Scientist: A phenylalanine on a strand, with arginines nearby, stands out in this site. The target is RNA 2',3'-cyclic phosphodiesterase from a Gemmatimonadota bacterium: MRIFVAVNFPARLRQKIARLSRPLQEAGVPGRWTEVDHVHLTLKFIGEVPLERVDPIAAALEEVAGSFRPFEMKFGPIGAFPSPRRPRVVWLGVEPTPELRFIKDDLERRLAELGIAREERPYQPHVTLGKAPRAAEAGEFRRLEEVARSLRVPDVYRVTHLDLMKSQLGAEGAVHTRLVAARMGPRG

The starting design is an 85-residue minibinder: MVEKLVKFLEFILGRKLTEEQLEKLRKNISEKKSPGSIFAGVFKNSEDYENARKKLKNEDIATALFNILEDLGIDDPDEFSFLFQ

Predicted complex (target, then binder):
Amino acid sequence: MRIFVAVNFPARLRQKIARLSRPLQEAGVPGRWTEVDHVHLTLKFIGEVPLERVDPIAAALEEVAGSFRPFEMKFGPIGAFPSPRRPRVVWLGVEPTPELRFIKDDLERRLAELGIAREERPYQPHVTLGKAPRAAEAGEFRRLEEVARSLRVPDVYRVTHLDLMKSQLGAEGAVHTRLVAARMGPRG
Amino acid sequence: MVEKLVKFLEFILGRKLTEEQLEKLRKNISEKKSPGSIFAGVFKNSEDYENARKKLKNEDIATALFNILEDLGIDDPDEFSFLFQ
Repeated sequence: MRIFVAVNFPARLRQKIARLSRPLQEAGVPGRWTEVDHVHLTLKFIGEVPLERVDPIAAALEEVAGSFRPFEMKFGPIGAFPSPRRPRVVWLGVEPTPELRFIKDDLERRLAELGIAREERPYQPHVTLGKAPRAAEAGEFRRLEEVARSLRVPDVYRVTHLDLMKSQLGAEGAVHTRLVAARMGPRG
Repeated sequence: MVEKLVKFLEFILGRKLTEEQLEKLRKNISEKKSPGSIFAGVFKNSEDYENARKKLKNEDIATALFNILEDLGIDDPDEFSFLFQ
């Protein structure tokens, strides 16, 4: 079973974020743009695990969620990796906060106790908006920075759950299913 | 295809992988482990990660990694978001 930990958004916010690709497409930016149902913030991509490991992982996530209060999430500018000139991924930034960092650190610690490797990199929270085709030339992205600079998601989102997600390859691409919605605390 | 990833990792690390590291790499790929787990089986310390991060700031090197991962069937950006600064 292929799993990851995420923050999911309500339908209206997911739709607003997904629509950010429209001005990019109209400007001629090539890409395979994220569908509304796939708009999320990944906290940790775990990958393939045996079924018997799913319940311990879910329990660890419930402990993480219960240890932190709901918090406000804000969005940042649109960026691209490796660069706006030659992108492979186009993303919407998520403003880094102490809460998000502490949640990420505790999640990494608890999952490491279960044998899941730590990510030893700075966590840069973001929402993937799309994937640039491998064959596209740099000149096709010339308007990316200009158009992206004018795009905003001013919404403030109150995060109340951390989700354990299943990713399954279907006929039309990946299908995401929520296995657990872990409620944030304080407990009780 | 694994051989391209091996050569890339040896380039990033500046050294050859041991037989133990090669076994772990092949196993992790065959078990469809995350890129984070794949790198953790090969990178030994924070210096390895820091050196990789510096090299991946180069657009050509980063693009090569994307191509190698896509050839291995790892094409979901969320699986390798840890490479971003």

Colleague: That is the target's Phe81. Every structure and binding effect here comes from computation, not measurement. Each variant puts substitutions into the working design, the best binder so far.

Scientist: True or false: serine 34 to aspartate, tyrosine 49 to aspartate, phenylalanine 82 to tyrosine and leucine 83 to tyrosine would together outperform the starting design.

Colleague: False, the variant is predicted to underperform. The binder's loop position 34 leaves the target's Phe45, and position 49 leaves its Glu120. Both new tyrosines reach the target's Arg121, but the pose shifts and the binder's Asp78 loses hydrogen bonds.

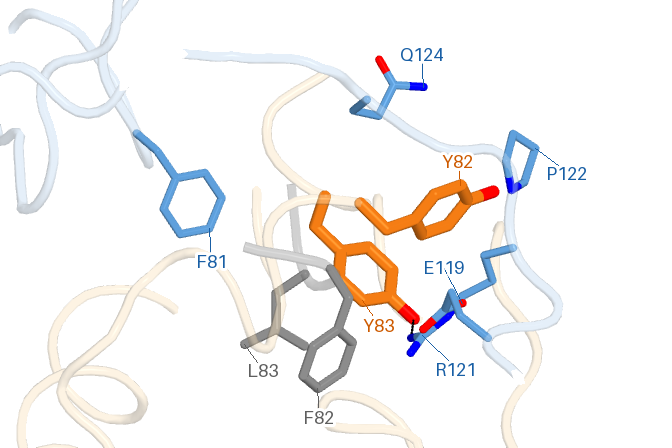
Phenylalanine 82 and leucine 83 to tyrosine near the target's Arg121 and Pro122, with old side chains gray, new ones orange and target residues blue. The close-ups each come from a single predicted structure, whose polar contacts are dashed; a bond that most other predictions lack is treated as absent in the text.

Scientist: Tell me whether glutamate 59 to phenylalanine with glutamate 79 to aspartate affects binding.

Colleague: It seems to: predicted binding weakens sharply, and no reliable pose emerges. In the binder, Glu59 on helix 5 pairs with the target's Arg85 and Arg86, which phenylalanine cannot do. Glu79 on helix 6 pairs with the target's Arg2 and rests against its Phe45.

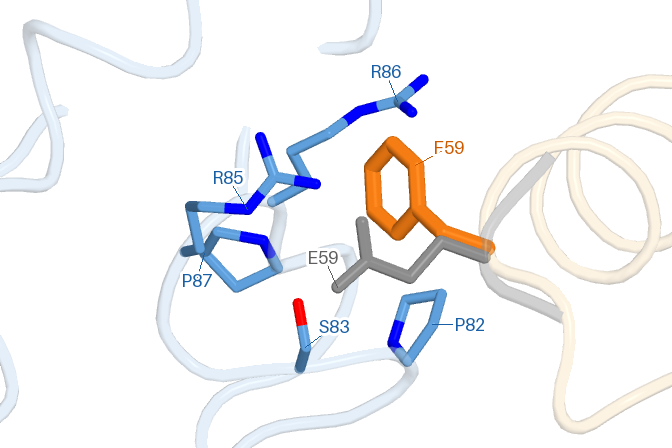
Glutamate 59 to phenylalanine, overlaid on the earlier pose, near the target's Ser83, Arg85 and Arg86.

Scientist: What are arginine 53 to lysine and asparagine 67 to aspartate likely to do to binding?

Colleague: Likely diminish it. The binder's Asp67 turns hydrogen bonds with the target's Arg88 and Arg134 into salt bridges, and its Lys53 avoids the like-charged target Arg121. Both look helpful, so the explanation may lie in contacts lost along helix 6.

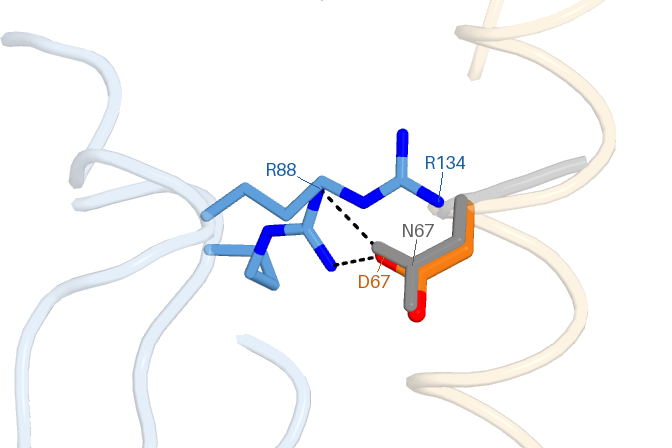
Asparagine 67 to aspartate beside the target's Arg88 and Arg134.

Scientist: How do leucine 56 to alanine, phenylalanine 66 to glutamate, aspartate 75 to glutamate and leucine 83 to aspartate change affinity?

Colleague: They probably lower it greatly, leaving the placement uncertain. The binder's Phe66 covers the target's Pro82, Arg88 and Val89, and a charge may suit that partly nonpolar patch poorly. Losing the leucines could also loosen the fold.

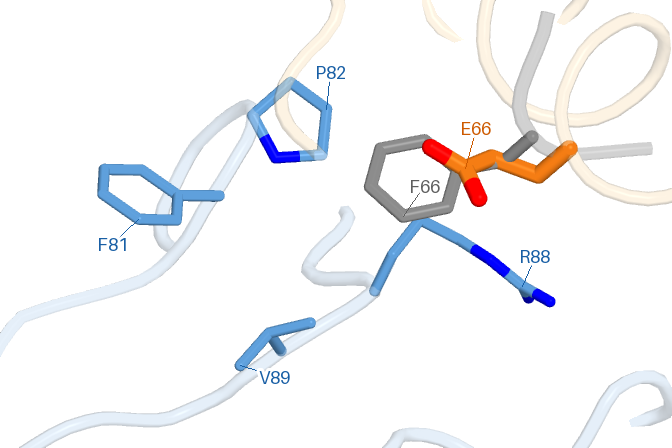
Phenylalanine 66 to glutamate near the target's Pro82, Arg88 and Val89.

Scientist: Classify lysine 32 to aspartate, glutamate 59 to aspartate, aspartate 60 to tryptophan and phenylalanine 84 to tryptophan: enhancing, neutral or detrimental?

Colleague: Strongly detrimental, as modelled. Binder positions 59 and 60 both lose salt bridges to the target's Arg86. The binder's Asp32 pairs with the target's Arg2 but sits near its Glu48, a like charge. Added packing by the binder's Trp84 evidently doesn't compensate.

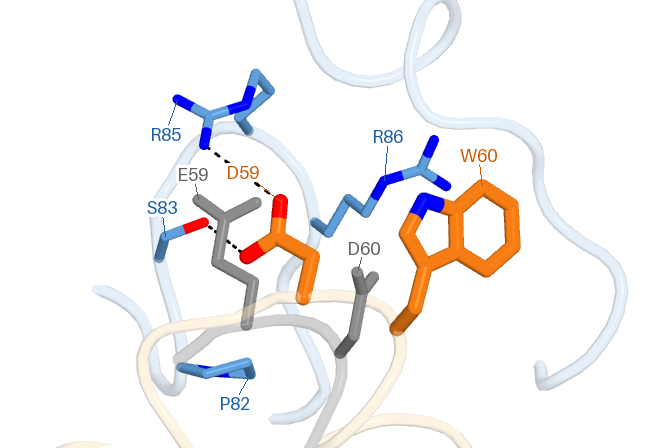
Glutamate 59 to aspartate and aspartate 60 to tryptophan near the target's Arg85 and Arg86.

Scientist: True or false: asparagine 67 to glutamate with aspartate 71 to glutamine would outperform the working design.

Colleague: False, it is expected to underperform. On helix 5, position 67 lets go of the target's Arg88 and Arg134, and position 71 loses its salt bridge to the latter. Glutamate may be too long here, and glutamine has no charge.

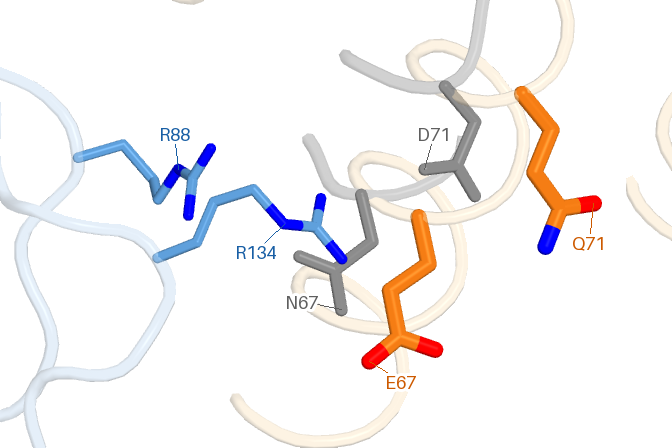
Asparagine 67 to glutamate and aspartate 71 to glutamine near the target's Arg88 and Arg134.

Scientist: Tell me whether glutamate 79 to aspartate with phenylalanine 80 to asparagine affects binding.

Colleague: It seems to: computed binding weakens. The shorter acid loses both Arg2 and Phe45 on the target. Neither residue at binder position 80 makes a lasting target contact, so any effect there may be indirect.

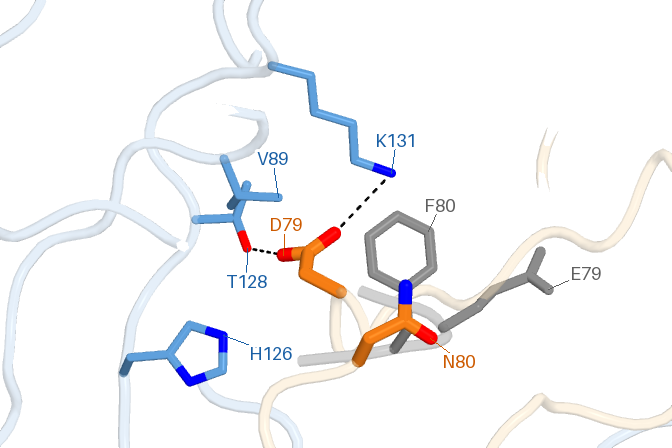
Glutamate 79 to aspartate and phenylalanine 80 to asparagine, with the old binder overlaid on the new pose, near the target's Val89 and Thr128.

Scientist: What are asparagine 45 to histidine, glutamate 70 to aspartate, glutamate 79 to arginine and phenylalanine 82 to leucine likely to do?

Colleague: Likely diminish binding severely, with no dependable pose. The binder's Arg79 would face the target's Arg2, turning attraction into repulsion. Shortening the binder's Glu70 could also strain its salt bridges to the target's Arg88 and Lys131.

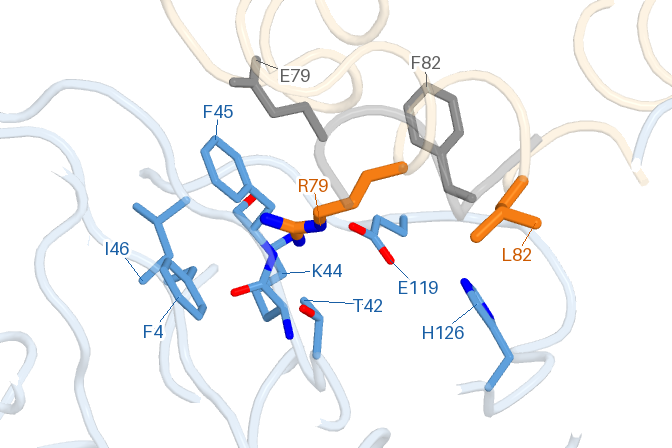
Glutamate 79 to arginine and phenylalanine 82 to leucine, overlaid on the earlier pose, near the target's Phe45 and Glu119.

Scientist: How do glutamate 79 to asparagine and phenylalanine 82 to tyrosine change affinity?

Colleague: They probably lower it a lot. The binder's neutral Asn79 holds neither Arg2 nor Phe45 of the target. Its Tyr82 only grazes the target's Glu119 and Arg121, where phenylalanine makes steady contact.

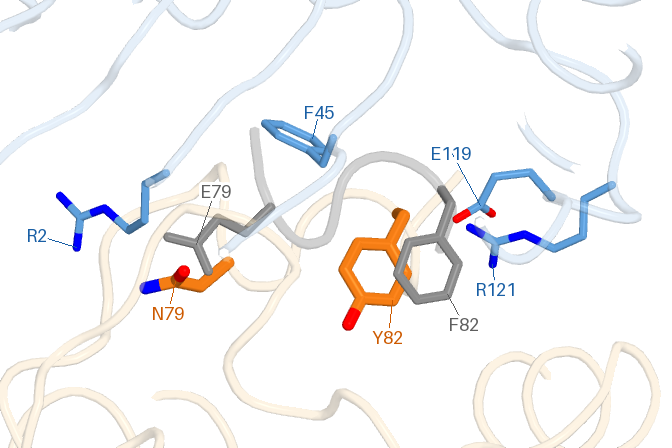
Phenylalanine 82 to tyrosine and glutamate 79 to asparagine near the target's Arg2, Phe45 and Glu119.

Scientist: Classify threonine 63 to histidine with asparagine 67 to aspartate.

Colleague: Enhancing, by prediction, so both enter the working design. On helix 5, threonine only brushes the target's Pro82, Arg86 and Arg88. Histidine lies against them all and hydrogen bonds to Arg88 and the Arg86 backbone. The binder's Asp67 forms the same salt bridges as in its earlier, weaker variant, which suggests that its companion substitution matters.

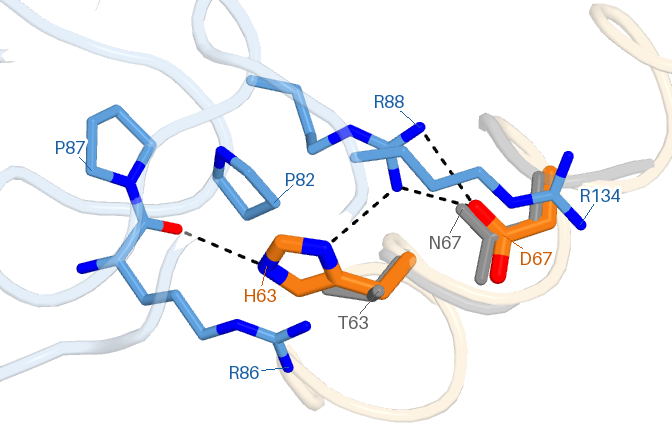
Threonine 63 to histidine and asparagine 67 to aspartate beside the target's Pro82, Arg86, Arg88 and Arg134.

Scientist: True or false: glutamate 79 to methionine with glutamine 85 to tryptophan would outperform this working design.

Colleague: False, it is predicted to underperform. Methionine keeps the packing against the target's Phe45 but cannot pair with its Arg2. At the binder's tip, tryptophan trades a hydrogen bond to the target's Gln124 backbone for contact with its Pro122.

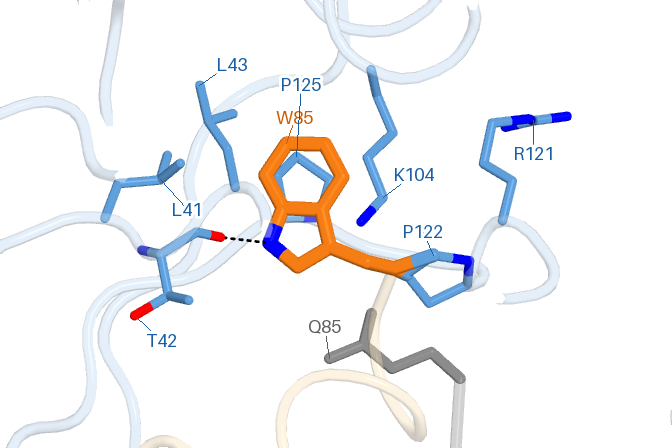
Glutamine 85 to tryptophan, with the old binder overlaid on the new pose, near the target's Arg121 and Pro122.

Scientist: Tell me whether glutamate 79 to aspartate with phenylalanine 82 to isoleucine affects binding.

Colleague: It seems to: modelled binding weakens. Aspartate touches the target's Phe45 but misses its Arg2, while isoleucine keeps the target's Arg121 but loses its Glu119. Both may lack reach.

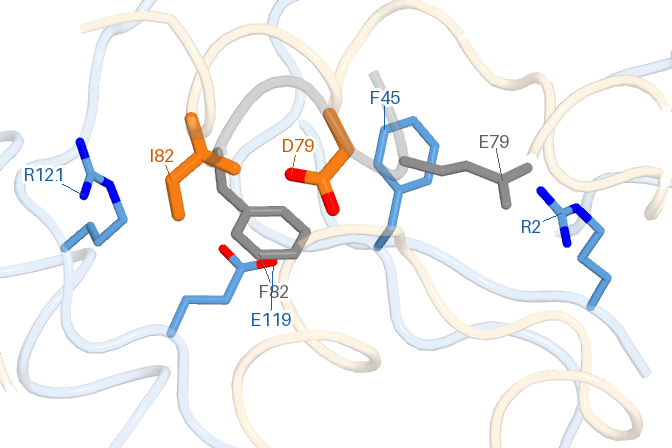
Glutamate 79 to aspartate and phenylalanine 82 to isoleucine near the target's Arg2, Phe45 and Arg121.

Scientist: What are glutamate 59 to methionine and phenylalanine 82 to glutamate likely to do?

Colleague: Likely diminish binding greatly. Methionine rests on the target's Arg86 but gives up the hydrogen bond to its Ser83 and the salt bridge to its Arg85. The binder's Glu82 brings a negative charge beside the target's Glu119.

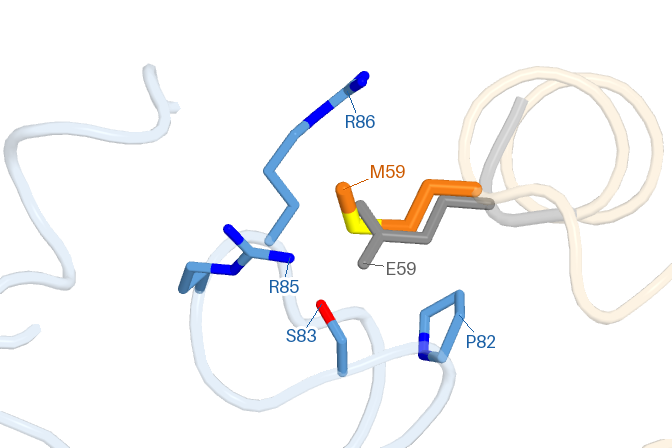
Glutamate 59 to methionine near the target's Ser83, Arg85 and Arg86.

Scientist: How do serine 37 to threonine, arginine 53 to phenylalanine, phenylalanine 66 to isoleucine and serine 81 to methionine change affinity?

Colleague: They probably raise it, and all four carry forward. The binder's Ile66 now reaches the target's Phe81, and its Met81 covers that ring and the target's Val89, which serine leaves alone. The binder's Phe53 lies against the target's Arg121 without the old repulsion, while its Thr37 stays peripheral. Better nonpolar burial is plausible, but no single substitution can be credited.

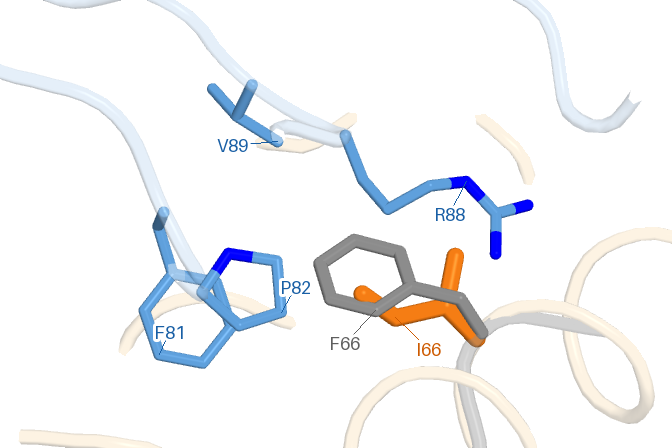
Phenylalanine 66 to isoleucine near the target's Phe81, Arg88 and Val89.

Scientist: Classify histidine 63 to glutamine with glutamate 79 to aspartate.

Colleague: Strongly detrimental, by prediction. Glutamine keeps hydrogen bonds to the target's Arg86 and Arg88 but stops packing against the former. Aspartate pairs with the target's Arg2 this time, yet leaves its Phe45. The binder's Ala62 and Met81 also lose the target's Phe81, so polar bonds alone seem insufficient.

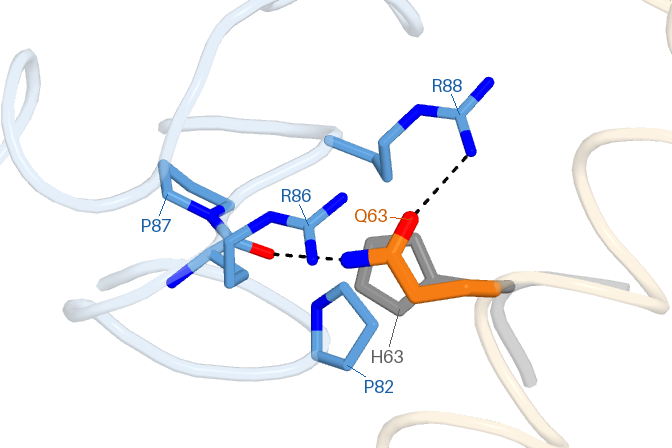
Histidine 63 to glutamine beside the target's Pro82, Arg86 and Arg88.

Scientist: True or false: glycine 36 to alanine with asparagine 51 to lysine would outperform the working design.

Colleague: True, it is predicted to, and both stay. Contacts don't explain why: the binder's Ala36 only skims the target's Ala117 to Glu119, and position 51 has no lasting target contact either way. Alanine may steady helix 3, being more helix-friendly than glycine.

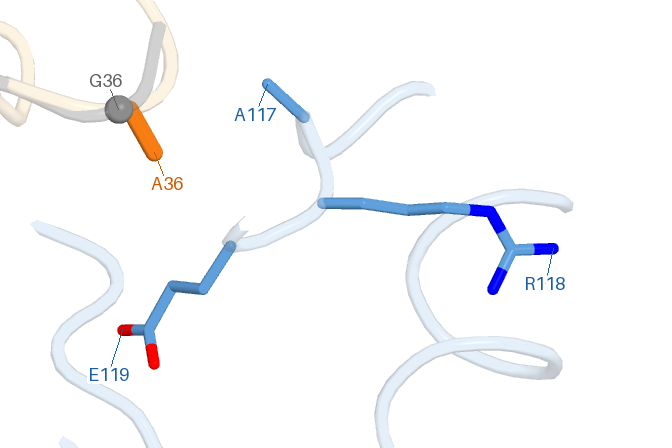
Glycine 36 to alanine near the target's Ala117, Arg118 and Glu119.

Scientist: Tell me whether isoleucine 29 to valine with glutamate 79 to asparagine affects binding.

Colleague: It seems to: predicted binding weakens. Binder position 29, on helix 2, stays off the interface. Asparagine touches the target's Phe45 but loses the Arg2 salt bridge, and packing around the target's Phe81 thins.

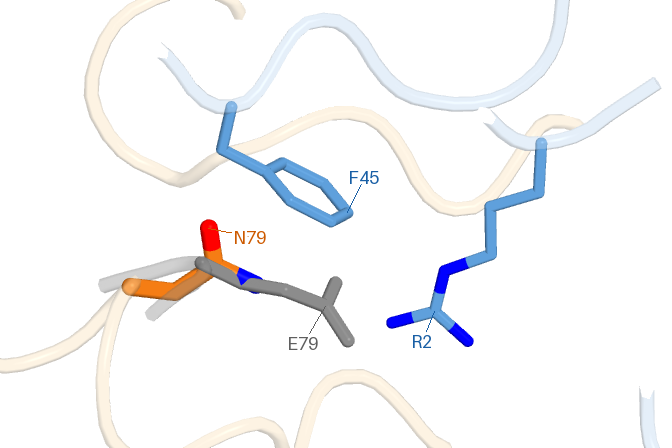
Glutamate 79 to asparagine near the target's Arg2 and Phe45.

Scientist: Which design comes out best?

Colleague: The working design that gains Ala36 and Lys51, also carrying Thr37, Phe53, His63, Ile66, Asp67 and Met81. It is predicted to bind far better than the start, with a confidently modelled interface: MVEKLVKFLEFILGRKLTEEQLEKLRKNISEKKSPATIFAGVFKNSEDYEKAFKKLKNEDIAHALIDILEDLGIDDPDEFMFLFQ

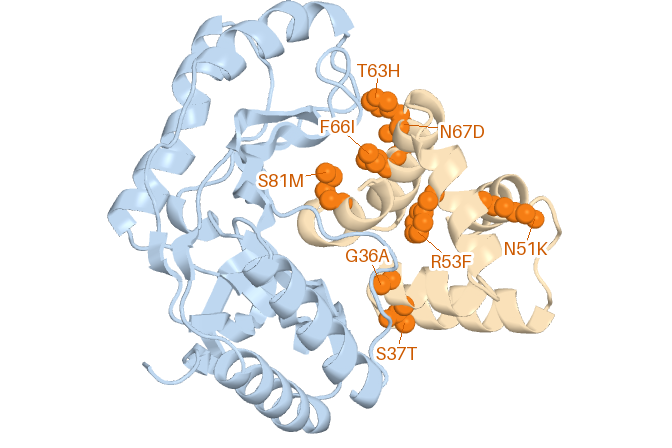
The final complex, with the target pale blue, the binder pale orange and side chains that differ from the start as orange spheres.

Scientist: So what does this target want from a binder?

Colleague: The predictions favor nonpolar packing ringed by acids, mostly from helices 5 and 6. The binder's Ala62, Ile66, Pro77, Phe80, Met81 and Phe84 cover the target's Phe81 and Val89. Binder His63 combines packing and hydrogen bonding at the target's Arg86 and Arg88, while Phe53 and Phe82 lie against the target's Glu119 to Arg121.

Acids at binder positions 60, 67, 70 and 71 meet the target's arginines, and the binder's Glu59 and Asp78 supply hydrogen bonds. Binder position 79 favors glutamate, with the charge for the target's Arg2 and the length for its Phe45. Every variant replacing it fares worse, though always alongside other substitutions.

With that same caveat, the predictions argue against replacing the binder's Glu59, Glu79 or Phe82, putting charge at its position 66, or setting like charges against the target's Arg2 and Glu119.